Substitutions in a minibinder against L-rhamnose mutarotase

An arginine projected from a helix of the target, a bacterial L-rhamnose mutarotase, with a leucine and an alanine beside it. A 77-residue minibinder met this surface with two helices and a loop. All structures and binding changes described here were computed, not measured.

Target sequence: MKCRMFSAFRLKPESVPEYVRLHQQVWPELLQVYREAGITQISCFLNGCDVVVYSEYEQEVYQQAKESLSHNSIELRWQALMQTLRDPYFQVLRFEEIFHMSALEGNL

Starting binder: KFHPEYGFFLFENFLKEIGNVEKGRAKARTLLEVFKDEVDLDELIAFSESIEDDSPLMKRAKEVYREVVEEFKREQQ

Modelled complex:
Amino acid sequence: MKCRMFSAFRLKPESVPEYVRLHQQVWPELLQVYREAGITQISCFLNGCDVVVYSEYEQEVYQQAKESLSHNSIELRWQALMQTLRDPYFQVLRFEEIFHMSALEGNL
Amino acid sequence: KFHPEYGFFLFENFLKEIGNVEKGRAKARTLLEVFKDEVDLDELIAFSESIEDDSPLMKRAKEVYREVVEEFKREQQ
Repeated sequence: MKCRMFSAFRLKPESVPEYVRLHQQVWPELLQVYREAGITQISCFLNGCDVVVYSEYEQEVYQQAKESLSHNSIELRWQALMQTLRDPYFQVLRFEEIFHMSALEGNL
Repeated sequence: KFHPEYGFFLFENFLKEIGNVEKGRAKARTLLEVFKDEVDLDELIAFSESIEDDSPLMKRAKEVYREVVEEFKREQQ
């Protein structure tokens, strides 16, 4: 079953250029770790210092992989790096999905 | 080589697991293995103990963290 997640956070203003640079060439080994964990889409959007992240994942695969992912050395190194760029006083926002539409289901 | 900001990252991620002491010890161990060449072990202990929070949970967290870091430090010799 495919699930969706949406979150938002803020960067330190001085960290915005480095955040963008790092996301132009996300570590290939990290992307592979995410694929193996059932994560099928990640999109990061930026406006000023504000970032929103949209992701999709295969629920069954992701639930089996969550614990291992949270201890993965590549993931931990990336998360440590990302934490140095975020505004530590802005609490990460999580969102409830209240509507979804897929045009691929367009048969009458 | 040494990344002082990682000390905060390590302790914060350890705290997320402190509700289960065995998971907390395992998490701290994993963090130490991953970052051992990038942190100073004595400074990690000093950081955790510098936090001015007297709550029973925080006191317990600091004790567990110190125990795990000191055990890890002995194994590196």

Each mutant was made from, and compared with, the working design, meaning the best binder up to that point.

1. Binder histidine 3 was changed to phenylalanine and valine 34 to leucine. His3, in a loop, had no stable target contact; Val34, on helix 2, lay against target Ser73 and Arg77. The model suggested that the pair hindered recognition. Phe3 stayed unengaged, while Leu34 kept valine's contacts and added target Leu76, so the contacts did not explain the decline.

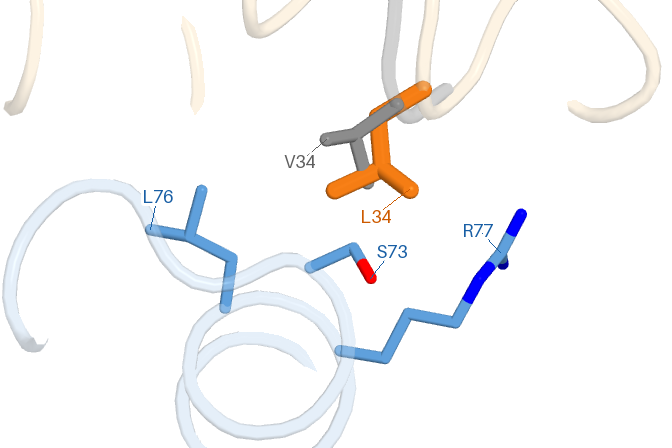
Valine 34 to leucine, with the old side chain gray, the new one orange, and target Ser73, Leu76 and Arg77 blue. Throughout, dashed lines are the polar contacts of just the one model drawn; the text counts only contacts that most of the models share.

2. Phenylalanine 35, whose ring reached from helix 2 across target Leu76, Arg77 and Ala80, was changed to leucine. The prediction classed this mutant as affinity-reducing. Leu35 retained only Ala80. Contacts shifted elsewhere, including a new salt bridge from binder Lys23 to target Glu67, but apparently could not make up for the ring's coverage.

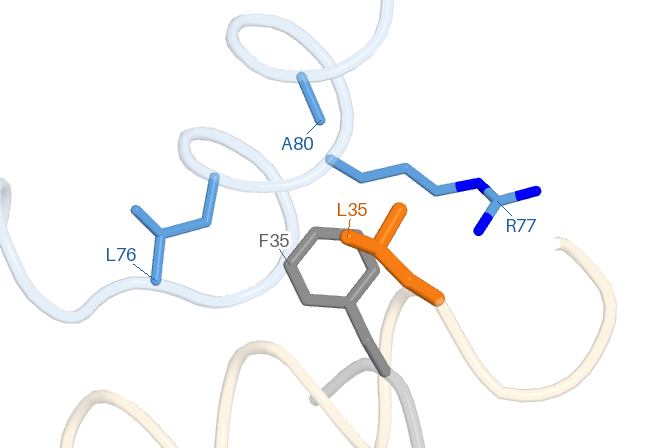
Phenylalanine 35 to leucine, beside target Leu76, Arg77 and Ala80.

3. Glutamate 38, a binder loop residue salt-bridged to target Arg77, was changed to tyrosine. The computed effect on binding was severely detrimental. No reliable bound arrangement emerged, plausibly because a neutral ring could not balance the arginine's positive charge.

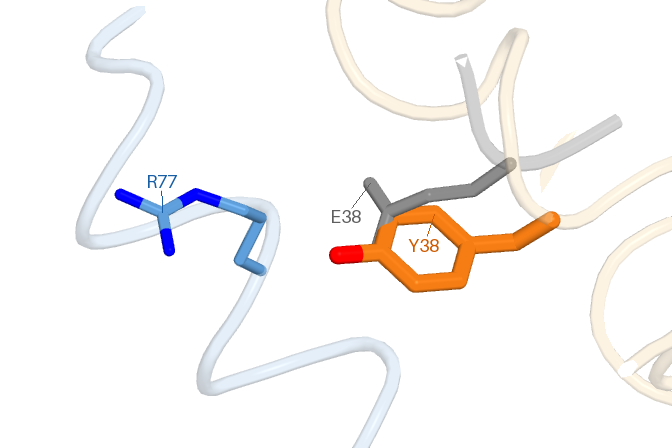
Glutamate 38 to tyrosine, near target Arg77.

4. Binder phenylalanine 35, covering target Leu76, Arg77 and Ala80, was changed to histidine. The swap gave a much weaker predicted binder, which could not be placed with confidence. Histidine is aromatic but smaller and more polar, and probably matched this nonpolar patch poorly.

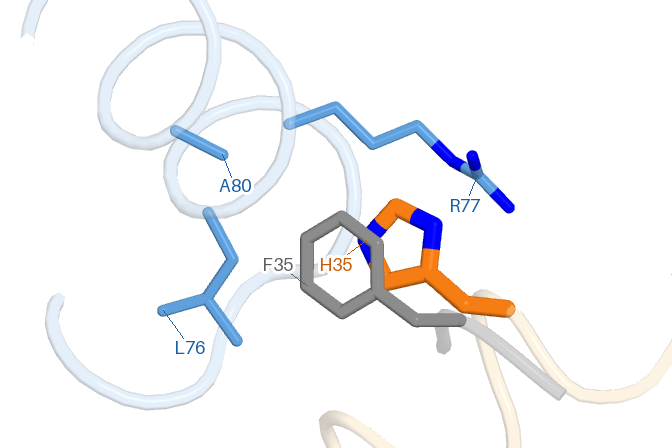
Phenylalanine 35 to histidine, overlaid on the earlier pose with target Leu76, Arg77 and Ala80.

5. Binder valine 34 was changed to glutamine. Valine had touched target Ser73 and Arg77, and its backbone had hydrogen-bonded to that arginine. With glutamine in place, modelled binding was far weaker. The pose became uncertain; a long polar side chain may have been unsuited to a spot filled by a compact nonpolar one.

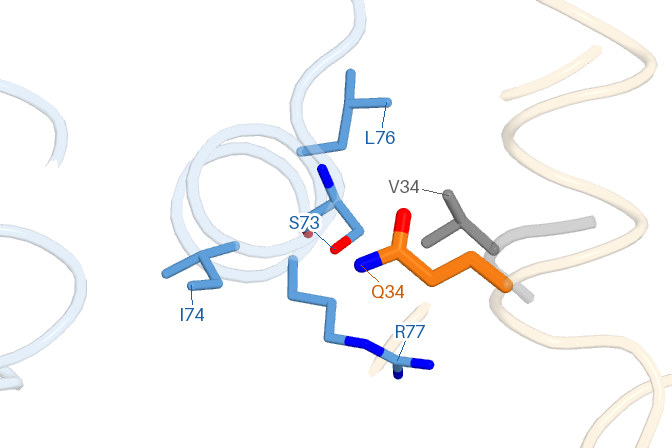
Valine 34 to glutamine, overlaid on the earlier pose with target Ser73, Ile74, Leu76 and Arg77.

6. Binder phenylalanine 9 was changed to leucine and phenylalanine 35 to tryptophan. From helix 1, Phe9 had met target Gln79, Ala80 and Gln83, sharing Ala80 with Phe35. The model suggested greatly hindered recognition and offered no dependable complex. Shrinking one side chain while enlarging the other may have spoiled their fit, though their effects were not separated here.

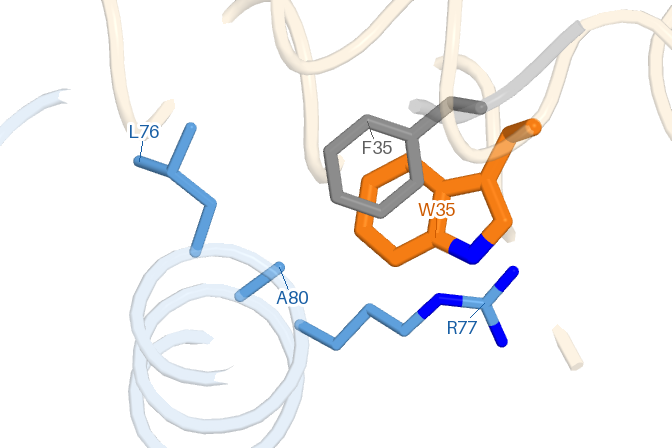
Phenylalanine 35 to tryptophan, with target Leu76, Arg77 and Ala80.

7. Binder glutamate 38, the partner of target Arg77, was changed to lysine. The mutant was classed as strongly affinity-reducing in the prediction, with its placement unresolved. Like charges probably repelled, but since neutral tyrosine had also fared badly, losing the acid may have been enough.

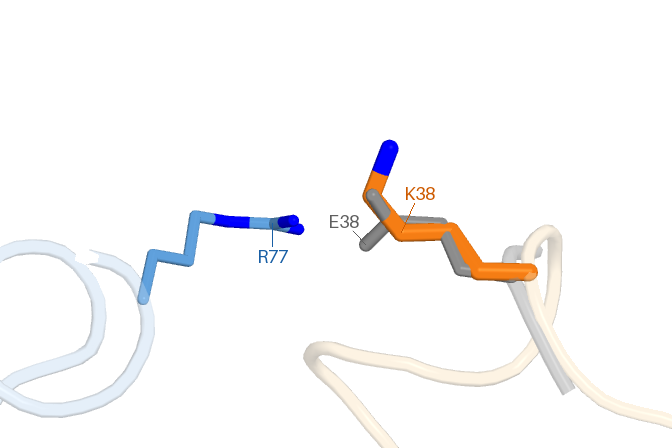
Glutamate 38 to lysine, superimposed on the earlier pose near target Arg77.

8. On helix 1, glutamate 5 was changed to glutamine and phenylalanine 9 to serine. Glu5 had rested on target Thr84, and Phe9 on target Gln79, Ala80 and Gln83. The predicted effect on binding was highly detrimental, leaving no trustworthy contacts. Small, polar serine probably left a gap, although Gln5 could have contributed.

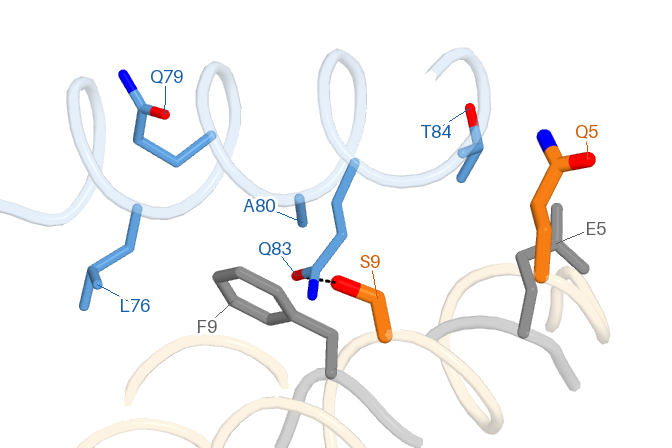
Phenylalanine 9 to serine and glutamate 5 to glutamine, with target Gln79, Ala80, Gln83 and Thr84.

9. Binder glutamate 5 was changed to serine and leucine 31 to proline, replacing residues that touched target Thr84 and Leu76, respectively. After these swaps the binder was predicted to be much weaker, with no clear binding mode. Proline lacks a backbone amide hydrogen and may have distorted helix 2, but neither substitution was tested alone.

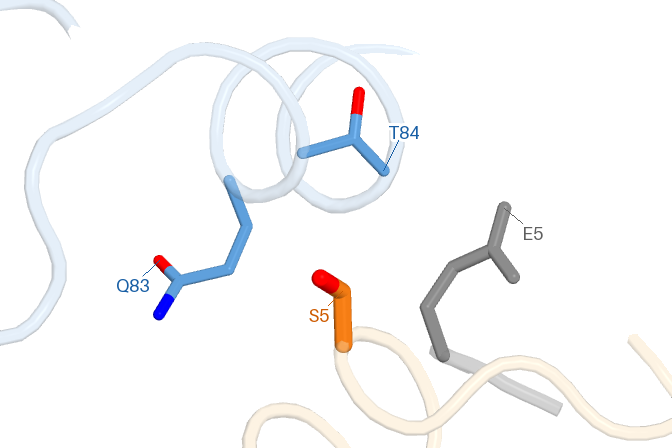
Glutamate 5 to serine, near target Gln83 and Thr84.

10. Phenylalanine 8, on helix 1 against target Gln83, was changed to lysine. With lysine in place, predicted binding was stronger, and this mutant became the working design. Lys8 only grazed Gln83, while binder Phe9 gained contact with target Leu76. A flexible, water-friendly residue may have suited the interface edge and let the neighbouring ring settle.

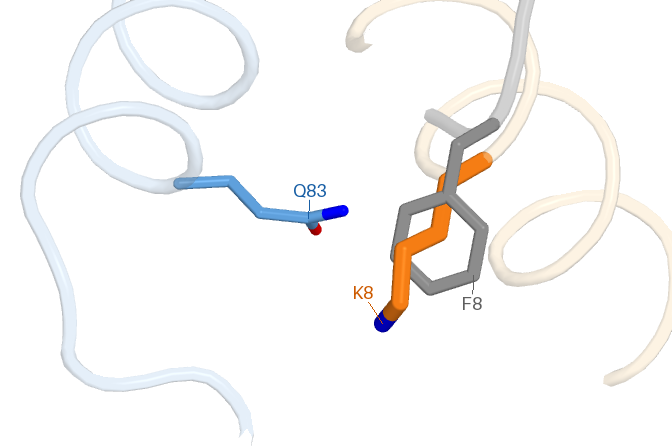
Phenylalanine 8 to lysine, beside target Gln83.

11. On helix 2, alanine 26 was changed to glycine and phenylalanine 35 to leucine. Ala26 had brushed target His71, and Phe35 had spanned target Leu76, Arg77 and Ala80. The model suggested that recognition suffered. Gly26 made no lasting contact, and Leu35 again kept only Ala80, a likely cause. Among other shifts, binder Phe9 lost Leu76, binder Thr30 lost His71, and target Glu67 paired with binder Lys23 but approached the like-charged binder Glu17.

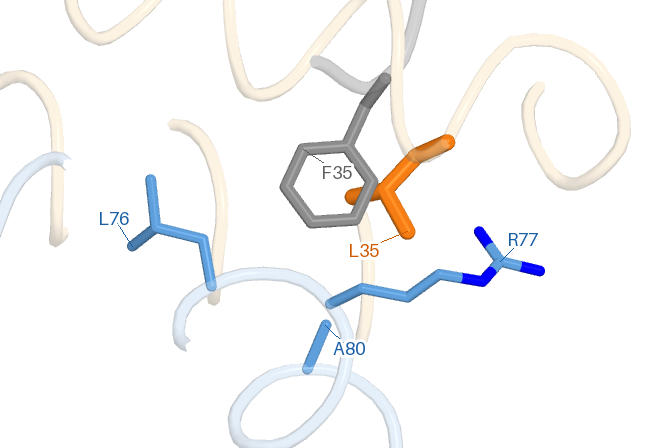
Phenylalanine 35 to leucine, shown with target Leu76, Arg77 and Ala80.

12. Lysine 27, on helix 2, was changed to aspartate. It had hydrogen-bonded to the backbone of target Ser70 and leaned on target His71. The computed classification was strongly affinity-reducing, and the bound geometry was uncertain. Short, acidic aspartate presumably could neither reach as far nor donate that hydrogen bond.

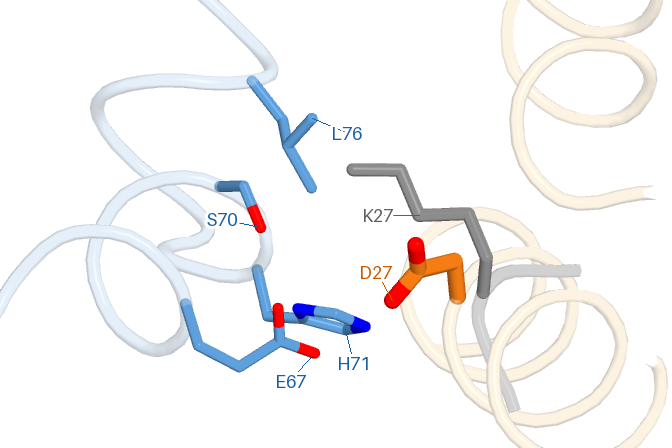
Lysine 27 to aspartate, overlaid on the earlier pose with target Glu67, Ser70, His71 and Leu76.

13. Leucine 31, on helix 2 against target Leu76, was changed to lysine. The modelled effect on binding was very unfavorable, and no convincing complex formed. Putting a charge into a leucine-to-leucine contact probably carried the cost of stripping away its surrounding water.

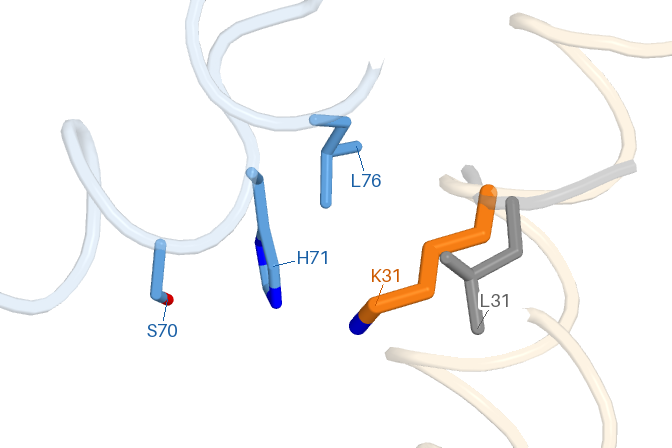
Leucine 31 to lysine, near target Ser70, His71 and Leu76.

14. Binder leucine 31 and phenylalanine 35, which both touched target Leu76, were each changed to glutamine. Swapping in the amides left a far weaker predicted binder with no settled position. Together they probably removed the nonpolar cover over Leu76, though each one's share was unknown.

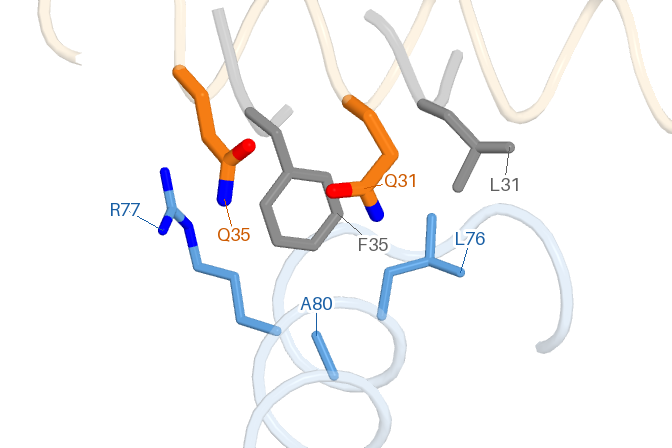
Leucine 31 and phenylalanine 35 to glutamine, superimposed on the earlier pose with target Leu76, Arg77 and Ala80.

15. Binder phenylalanine 9, now contacting target Leu76, Gln79, Ala80 and Gln83, was changed to leucine alone. With leucine in place, binding was expected to be far weaker than for the working design. The interface could not be modelled reliably. Nonpolar character seemed insufficient without the ring's broad, flat surface.

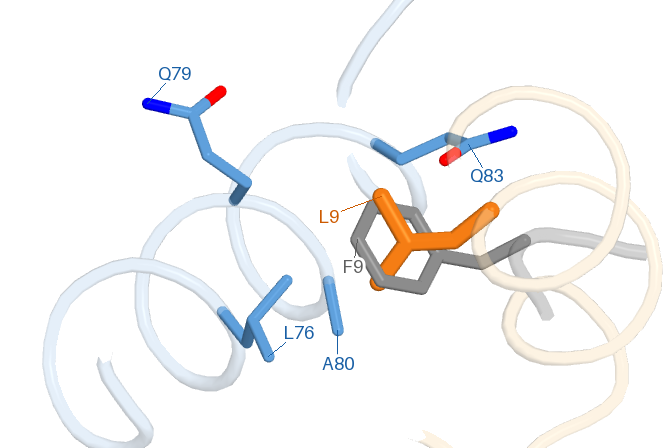
Phenylalanine 9 to leucine, with target Leu76, Gln79, Ala80 and Gln83.

16. Glycine 24, on helix 2 without any persistent target contact, was changed to alanine. The model suggested that this enhanced recognition, and Ala24 joined Lys8 in the working design. Alanine made no steady contact either, so the interface offered no explanation. Its greater helix preference may have steadied the helix carrying binder Lys27, Leu31 and Phe35.

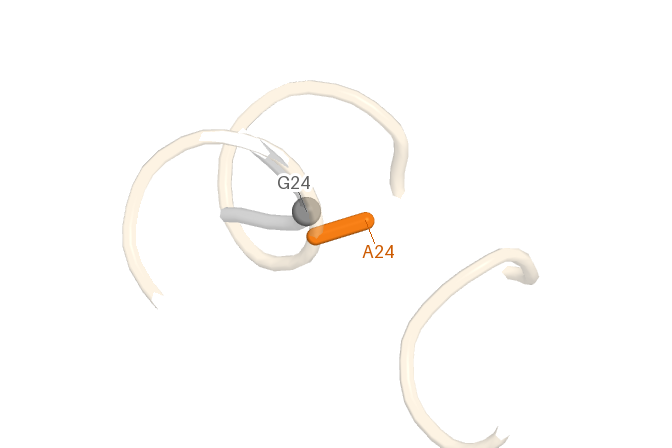
Glycine 24 to alanine, with no target residue near enough to draw.

17. Binder phenylalanine 9 was changed to asparagine and alanine 26 to proline. Phe9 had covered target Leu76, Gln79, Ala80 and Gln83, while Ala26 had skimmed target His71. The prediction classed the mutant as sharply affinity-reducing and gave no credible pose. Loss of the ring, distortion of helix 2, or both could have been responsible.

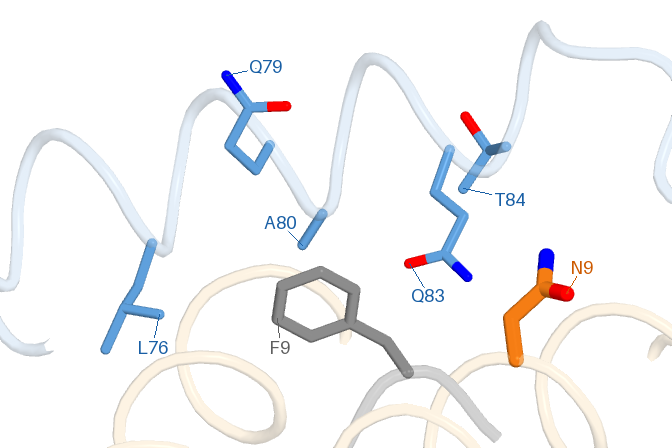
Phenylalanine 9 to asparagine, with target Leu76, Gln79, Ala80, Gln83 and Thr84.

18. On helix 1, glycine 7 was changed to asparagine and glutamate 12 to glutamine. Gly7 had no regular target contact, and Glu12 only just reached target Gln83. The predicted effect on binding was favorable, and both substitutions were kept. Binder Gln12 hydrogen-bonded to Gln83, Asn7 remained unengaged, and a salt bridge from binder Glu5 to target Lys12 disappeared. The new hydrogen bond was a plausible contributor, but neither substitution was isolated.

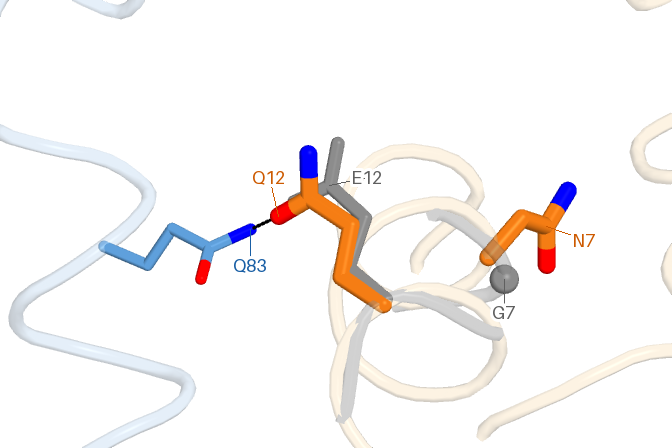
Glutamate 12 to glutamine and glycine 7 to asparagine, with target Gln83.

The best design overall combined glycine 7 to asparagine, phenylalanine 8 to lysine, glutamate 12 to glutamine and glycine 24 to alanine. It was predicted to bind far better than the starting binder, through a confidently modelled interface.

Final binder: KFHPEYNKFLFQNFLKEIGNVEKARAKARTLLEVFKDEVDLDELIAFSESIEDDSPLMKRAKEVYREVVEEFKREQQ

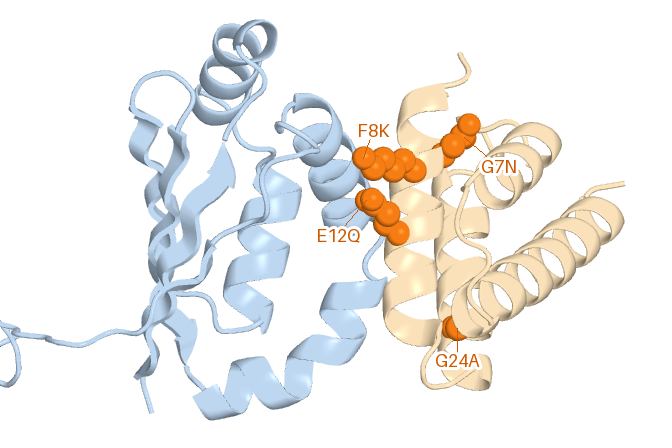
The final complex, with the target pale blue, the binder pale orange and the substituted side chains as orange spheres.

For this target, the predictions favored a nonpolar core on the binder: phenylalanines at 9 and 35 around target Ala80, leucine at 31 against target Leu76, and compact valine at 34 beside target Ser73 and Arg77. Flanking that core, they favored an acid at binder position 38 for the arginine, and a long hydrogen-bond donor, lysine, at 27 for the backbone of target Ser70.

The predicted gains came outside the core, from lysine at binder position 8, helix-friendly alanine at 24, and asparagine at 7 together with glutamine at 12. The predictions argued against replacing either core ring, putting polar or charged side chains in the core, or reversing the charge at 27 or 38. Proline in helix 2 also looked best avoided, although it appeared only alongside other substitutions.